The target was a DUF3305 domain-containing protein from Pseudomonadota. Its site lay mostly along two helices, bordered by strands and loops, and the binder was an 85-residue helical miniprotein. Every structure and binding effect here, however plausible, was computed and never measured.

The target sequence: MREFPIAVVMERRRLDNLWVDEAWEAVGVVPAFAEVDPAPRQIVAETGRAQWRVGGFALELFRDEAENYFSNLSAPVPKVFVMWRREGELALPAAVSVSYGEAARWLDAGEQVDGVPMSREVADWVGEFVNAHYRPEPRRKVRRNDPLAEDRVASGGQA

The starting binder: MSEEEYEELSEEEIERLAKESMEKYGELMPNMSLEGFIRLMRIFNKYGIKEEAFPAFIHLFAELYKMGKGDPEKALRFLERLLRR

A model of the two together, with the target as the first chain:
Amino acid sequence: MREFPIAVVMERRRLDNLWVDEAWEAVGVVPAFAEVDPAPRQIVAETGRAQWRVGGFALELFRDEAENYFSNLSAPVPKVFVMWRREGELALPAAVSVSYGEAARWLDAGEQVDGVPMSREVADWVGEFVNAHYRPEPRRKVRRNDPLAEDRVASGGQA
Amino acid sequence: MSEEEYEELSEEEIERLAKESMEKYGELMPNMSLEGFIRLMRIFNKYGIKEEAFPAFIHLFAELYKMGKGDPEKALRFLERLLRR
């Protein structure tokens, strides 16, 4: 399975500042397998802080990115990267990824990107893909055939 | 003592890892100096990247290096931005 449906939680915090009165951040990523309505929905309303759940996204895995996923899982806090943009009164996710390379390309393009800690479910799913498709340079040499084909060469040699 | 164990590499260990990494991976980043590799190893140490993951993270760094047109400072900033908690 190469897709994992998710929703992103965006958070707005009020600031004490006449010129910049709010800041936005992606703060959560949750599974959304049964999502029917992806429209933004406010889920937290507190003094000075509000959160919206936004569905309609999926993480997608590609074999040629497997090393980038392995790097992500090997960091102290594996992350889902969320690229987001202001869309009227809200900041909304525009893209999601678990690839460090993709997140770097977004940052290089000047986009807003936040890393959200992976849930256990996402990390397990990514880990299964990495275990199946990531092979660092092949070091497990062929033992059977190959130049080794000459048993006497294996080293039994002697001086 | 046995918990948040790392970020304890000595300067000597960092330099050794940098020399080994430069020898093994320097071709991926032709204009990267030993000092650049030392700084890369310090980032790995700061963020708890274990040696088994070094090949993957060095490959990532090489892509950042190419994306930044061979500018080590830009590549190091991007890597740290991605690793920051």

The binder began with its third and fourth helices against the site. Each candidate was built on the best design up to that point, the working design, and compared with it.

The first candidate combined A56Y and L83E. The binder's Ala56, in helix 3, had touched the target's Glu67, Phe70 and Ser71, while Leu83, in helix 4, rested on target Tyr100. Predicted association was disfavored relative to the working design. In a different pose, Tyr56 met the target's Phe81, Tyr100, Ala103 and Leu107, and Glu83 made no lasting contact. Either added bulk or lost hydrophobic contact could have been responsible.

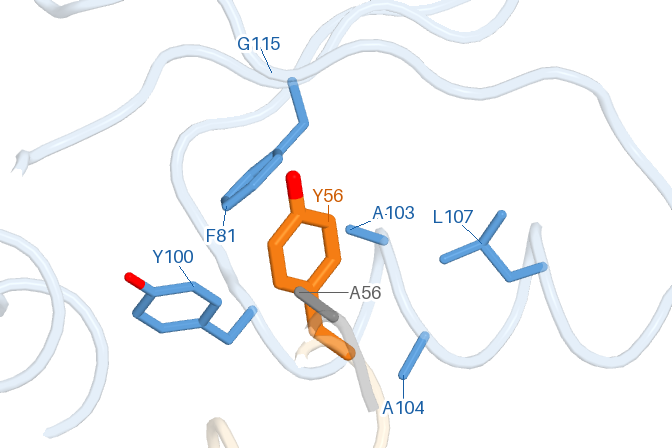
A56Y near target Phe81, Tyr100 and Leu107, with the old side chain gray, the new orange and the target's residues blue. The close-ups each come from a single predicted structure, whose polar contacts are dashed; the text follows the consensus of the predictions, so the two can differ.

Next came F57L with H59N, both in helix 3. Phe57 had lain against the target's Ser71, Ala75 and Tyr100, and His59 had hydrogen-bonded to its Glu67. The pair was expected to weaken the complex greatly. Leu57 no longer reached Ala75, Asn59 only grazed Glu67, and the binder's Leu82 left Tyr100. The smaller side chains probably covered less surface, though their effects could not be separated.

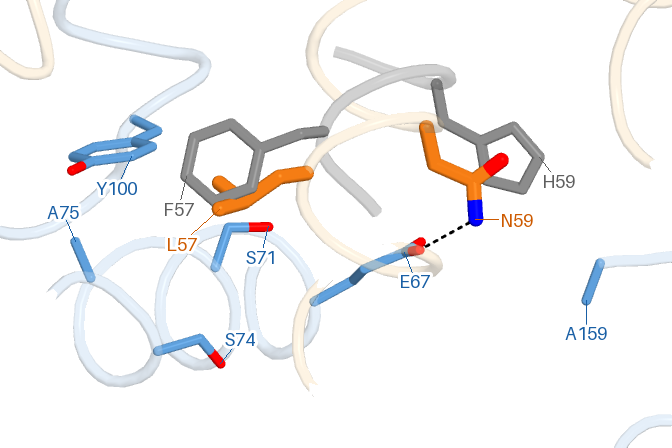
F57L and H59N with target Glu67, Ser71, Ala75 and Tyr100.

L60Q replaced a helix 3 leucine that sat against target Tyr100. Owing to this substitution, the modelled complex weakened sharply. Gln60 still touched Tyr100 and hydrogen-bonded to target Asn68, but the binder shifted, pulling Ala56 and His59 off target Glu67. One new polar bond apparently could not replace the leucine's fit.

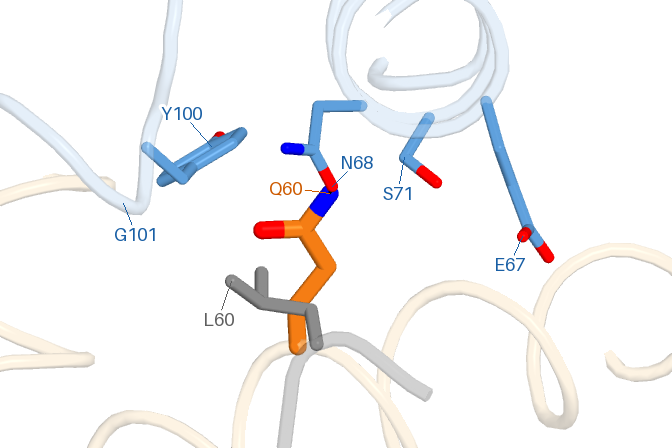
L60Q with target Asn68, Ser71 and Tyr100.

A56H, made alone, replaced the alanine nestled against the target's Glu67 and Phe70. Predicted association was strongly disfavored. His56 hydrogen-bonded to Glu67, but the pose moved and the binder's His59 lost its own bond there. The ring seemed too large for the space.

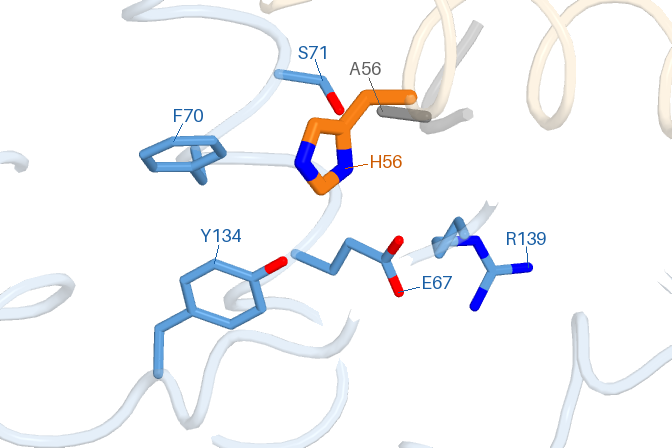
A56H with target Glu67, Phe70 and Ser71.

M41I altered a helix 2 methionine with no persistent target contact. It was expected to strengthen the complex, and it entered the working design. Ile41 made no lasting contact either, but the binder's terminal Arg85 gained hydrogen bonds to target Lys79 and Val113, while Phe57 left target Ala75. The effect was presumably indirect, perhaps through the binder's internal packing.

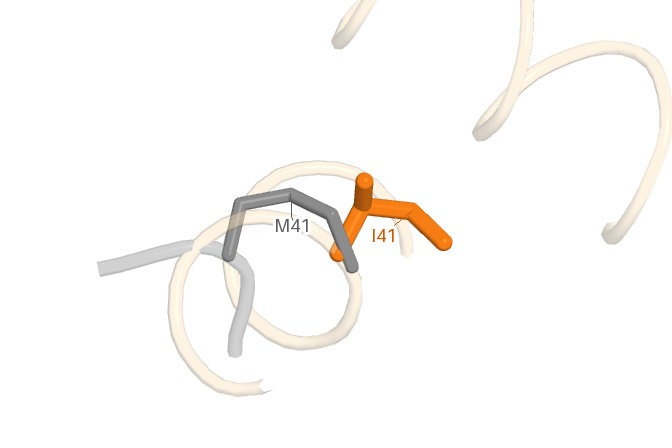
M41I, with no target residue close enough to draw.

The following candidate joined E52V and F78V. Glu52, in helix 3, had only brushed target Phe70, while Phe78, in helix 4, covered target Leu107 and Asp108. With both substitutions, the predicted complex held about as before, and neither was kept. Val52 remained marginal and Val78 retained Leu107, suggesting that a smaller hydrophobic group could serve there.

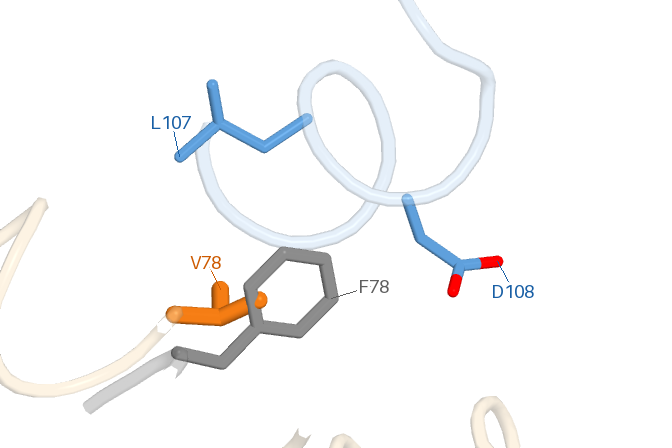
F78V with target Leu107 and Asp108.

E63Y replaced a helix 3 glutamate that formed a salt bridge with target Arg105. Computed association was disfavored relative to the working design. Tyr63 hydrogen-bonded to Arg105 instead, and the binder's Arg85 lost its bond to target Lys79. The bulky ring may have sat awkwardly at this polar spot.

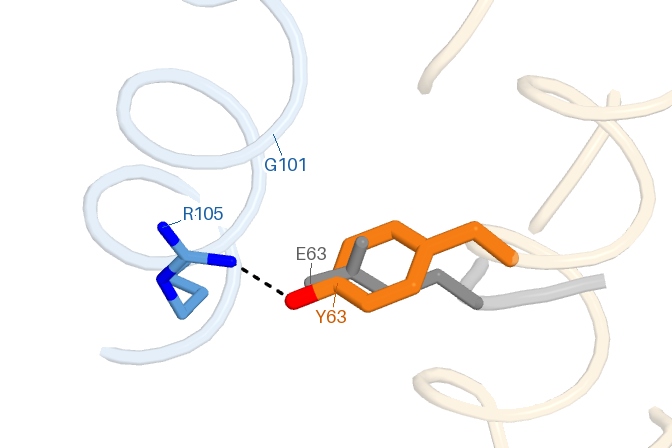
E63Y with target Gly101 and Arg105.

L60A was then paired with R84K. Leu60 had leaned on target Tyr100, whereas Arg84, ending helix 4, scarcely reached target Lys79. These substitutions were expected to weaken the complex severely. No reliable pose emerged, so contacts could not be read. Shortening the leucine was the likelier cause, although this candidate did not isolate it.

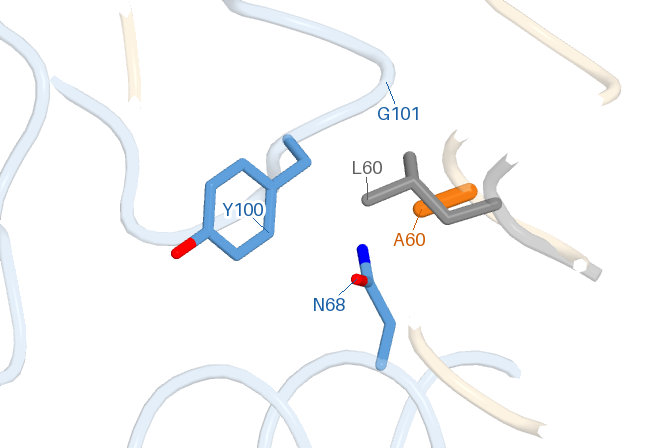
L60A with target Asn68, Tyr100 and Gly101.

A56H returned, now alongside Ile41, where Ala56 still touched the target's Glu67 and Phe70. Owing to the substitution, the predicted complex weakened greatly. His56 hydrogen-bonded to target Ser71 this time, yet the binder again shifted and His59 again lost Glu67. Crowding remained the likely explanation.

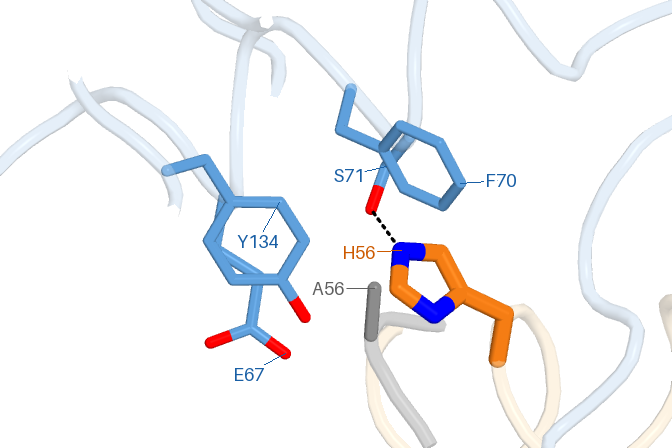
A56H with target Glu67, Phe70, Ser71 and Tyr134.

L60Y put an aromatic ring in place of the leucine touching target Tyr100. Predicted association fell far below that of the working design. The pose was too uncertain to interpret, but a long, rigid side chain plausibly could not fit where leucine had.

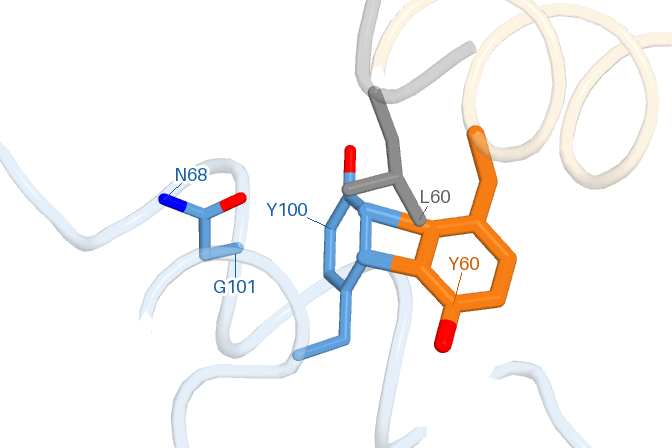
L60Y with target Asn68, Tyr100 and Gly101.

K24E reversed the charge of a helix 1 lysine that had no regular target partner. It was expected to strengthen the complex and was carried forward. Glu24 found no regular partner either, so the contacts did not explain the gain.

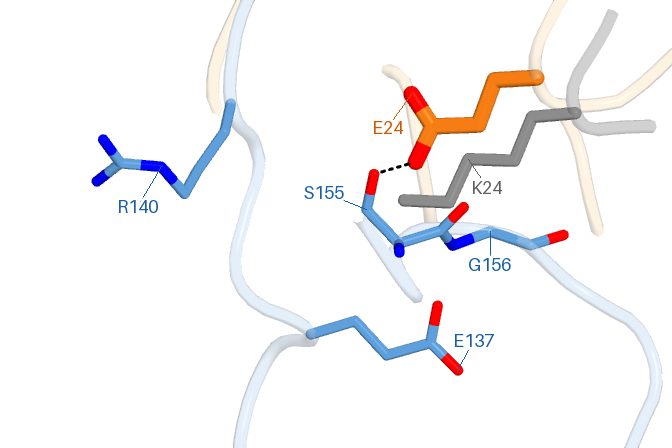
K24E with target Glu137 and Arg140.

R16W came with F57H. Arg16, in helix 1, had no lasting target contact, while Phe57 lay on the target's Ser71 and Tyr100. With this pair, the modelled complex weakened sharply. Trp16 stayed out of contact, and His57 bonded to the Ser71 backbone but lost Tyr100. Giving up that aromatic contact probably mattered, though the tryptophan could also have contributed.

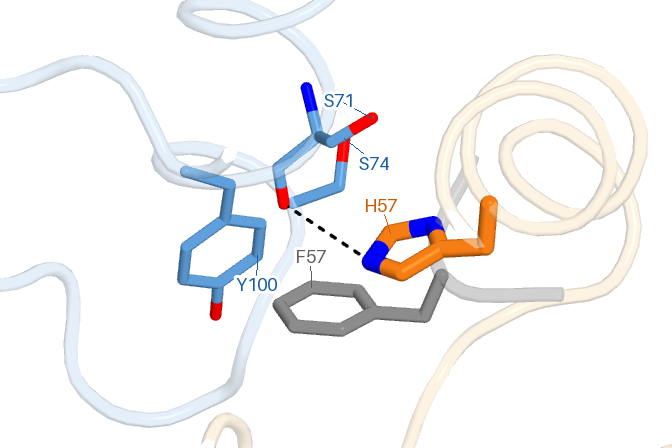
F57H with target Ser71, Ser74 and Tyr100.

K50P and G68K changed a loop lysine and a helix 3 glycine, neither in sustained contact with the target. Predicted association was favored over the working design, and both were adopted. Pro50 settled against target Ser74, and Lys68 formed a salt bridge with target Asp108. Proline may also have stiffened the loop, and lysine suits a helix better than glycine, but the credit could not be divided.

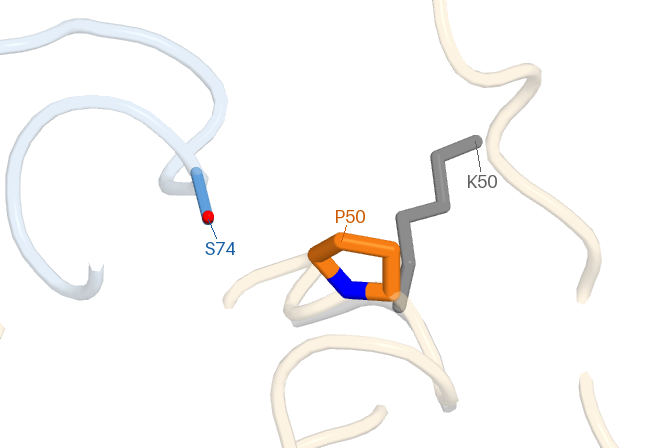
K50P with target Ser74.

A56M offered a flexible chain in place of the alanine beside the target's Glu67 and Phe70. It was expected to weaken the complex greatly. Met56 touched Phe70 and Ser71, but as the binder shifted, His59 lost target Glu67 and Pro50 lost target Ser74. Size, more than polarity, appeared to be the obstacle.

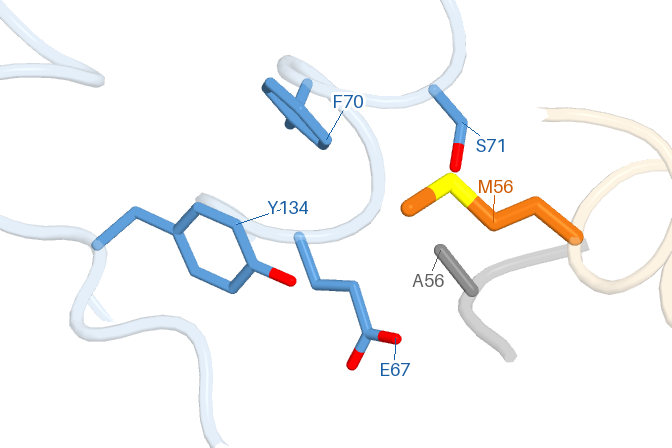
A56M with target Glu67, Phe70 and Ser71.

E63T removed the glutamate that paired with target Arg105. The predicted complex stayed about as strong as before, and the glutamate was retained. Thr63 made no lasting contact, so the salt bridge seemed dispensable. The earlier loss with tyrosine therefore more likely reflected bulk than missing charge.

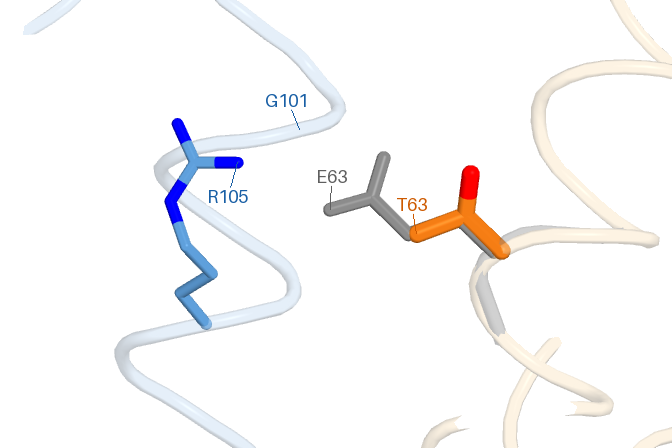
E63T with target Gly101 and Arg105.

E51N neutralized a helix 3 glutamate without a steady target partner. Computed association was on par with the working design, which stayed unchanged. Asn51 also remained unengaged, suggesting that this charge mattered little.

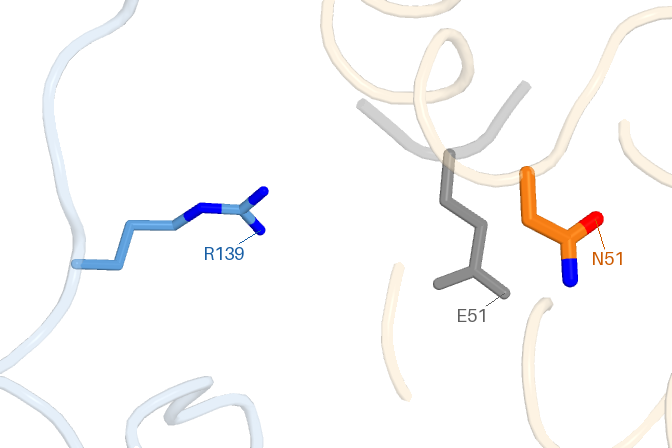
E51N with target Arg139.

L60W placed tryptophan where leucine had met target Tyr100. It was expected to weaken the complex severely. Trp60 kept that contact, but the pose moved, costing the binder's Leu82 its hold on Tyr100 and Glu63 its bridge to target Arg105. The large ring probably displaced its neighbors from the surface.

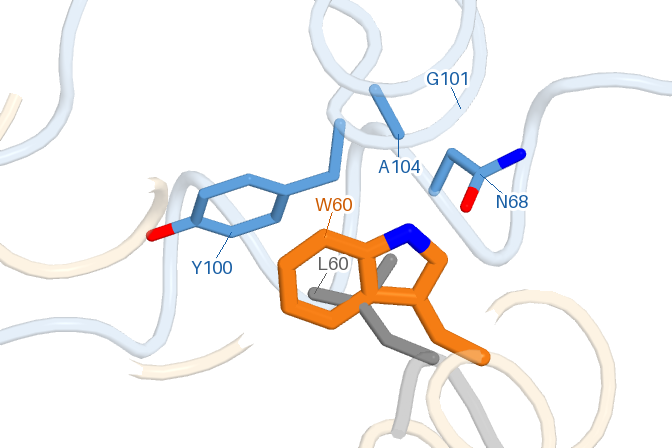
L60W with target Asn68, Tyr100 and Ala104.

The best design overall carried K24E, M41I, K50P and G68K. Its modelled interface was confident, and it was predicted to bind far better than the start.

Its sequence: MSEEEYEELSEEEIERLAKESMEEYGELMPNMSLEGFIRLIRIFNKYGIPEEAFPAFIHLFAELYKMKKGDPEKALRFLERLLRR

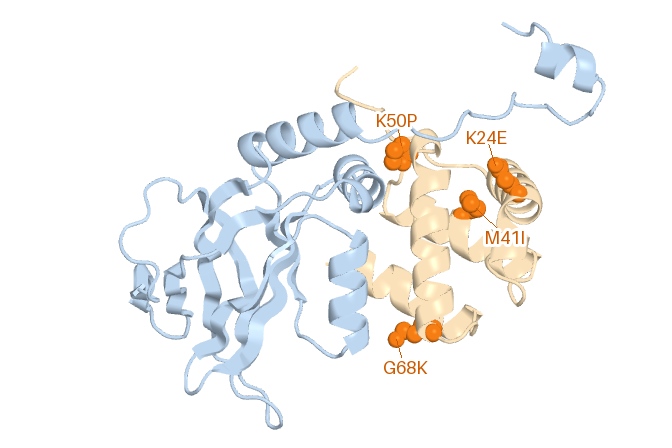
The final complex, with the target pale blue, the binder pale orange and the substituted side chains as orange spheres.

So what did this target want? The predictions favored a hydrophobic cluster around its Tyr100, supplied by the binder's Phe57, Leu60, Leu82 and Leu83, with Met67 and Phe78 extending toward target Ala104 and Asp108. Position 60 appeared to need leucine's size and nonpolar character. Position 56 favored little alanine, which left the binder's His59 able to bond with target Glu67. Phenylalanine at 57 and histidine at 59 looked worth keeping, though they were changed only in pairs.

Around that core, the predictions favored the binder's Pro50 and Lys68 together, facing target Ser74 and Asp108, along with Ile41 and Glu24, which made no steady contact. Binder positions 51, 52 and 78 tolerated the substitutions tried, and 63 accepted threonine. What the predictions disfavored was bulk at 56, 60 or 63, and new hydrogen bonds gained at the cost of the original pose.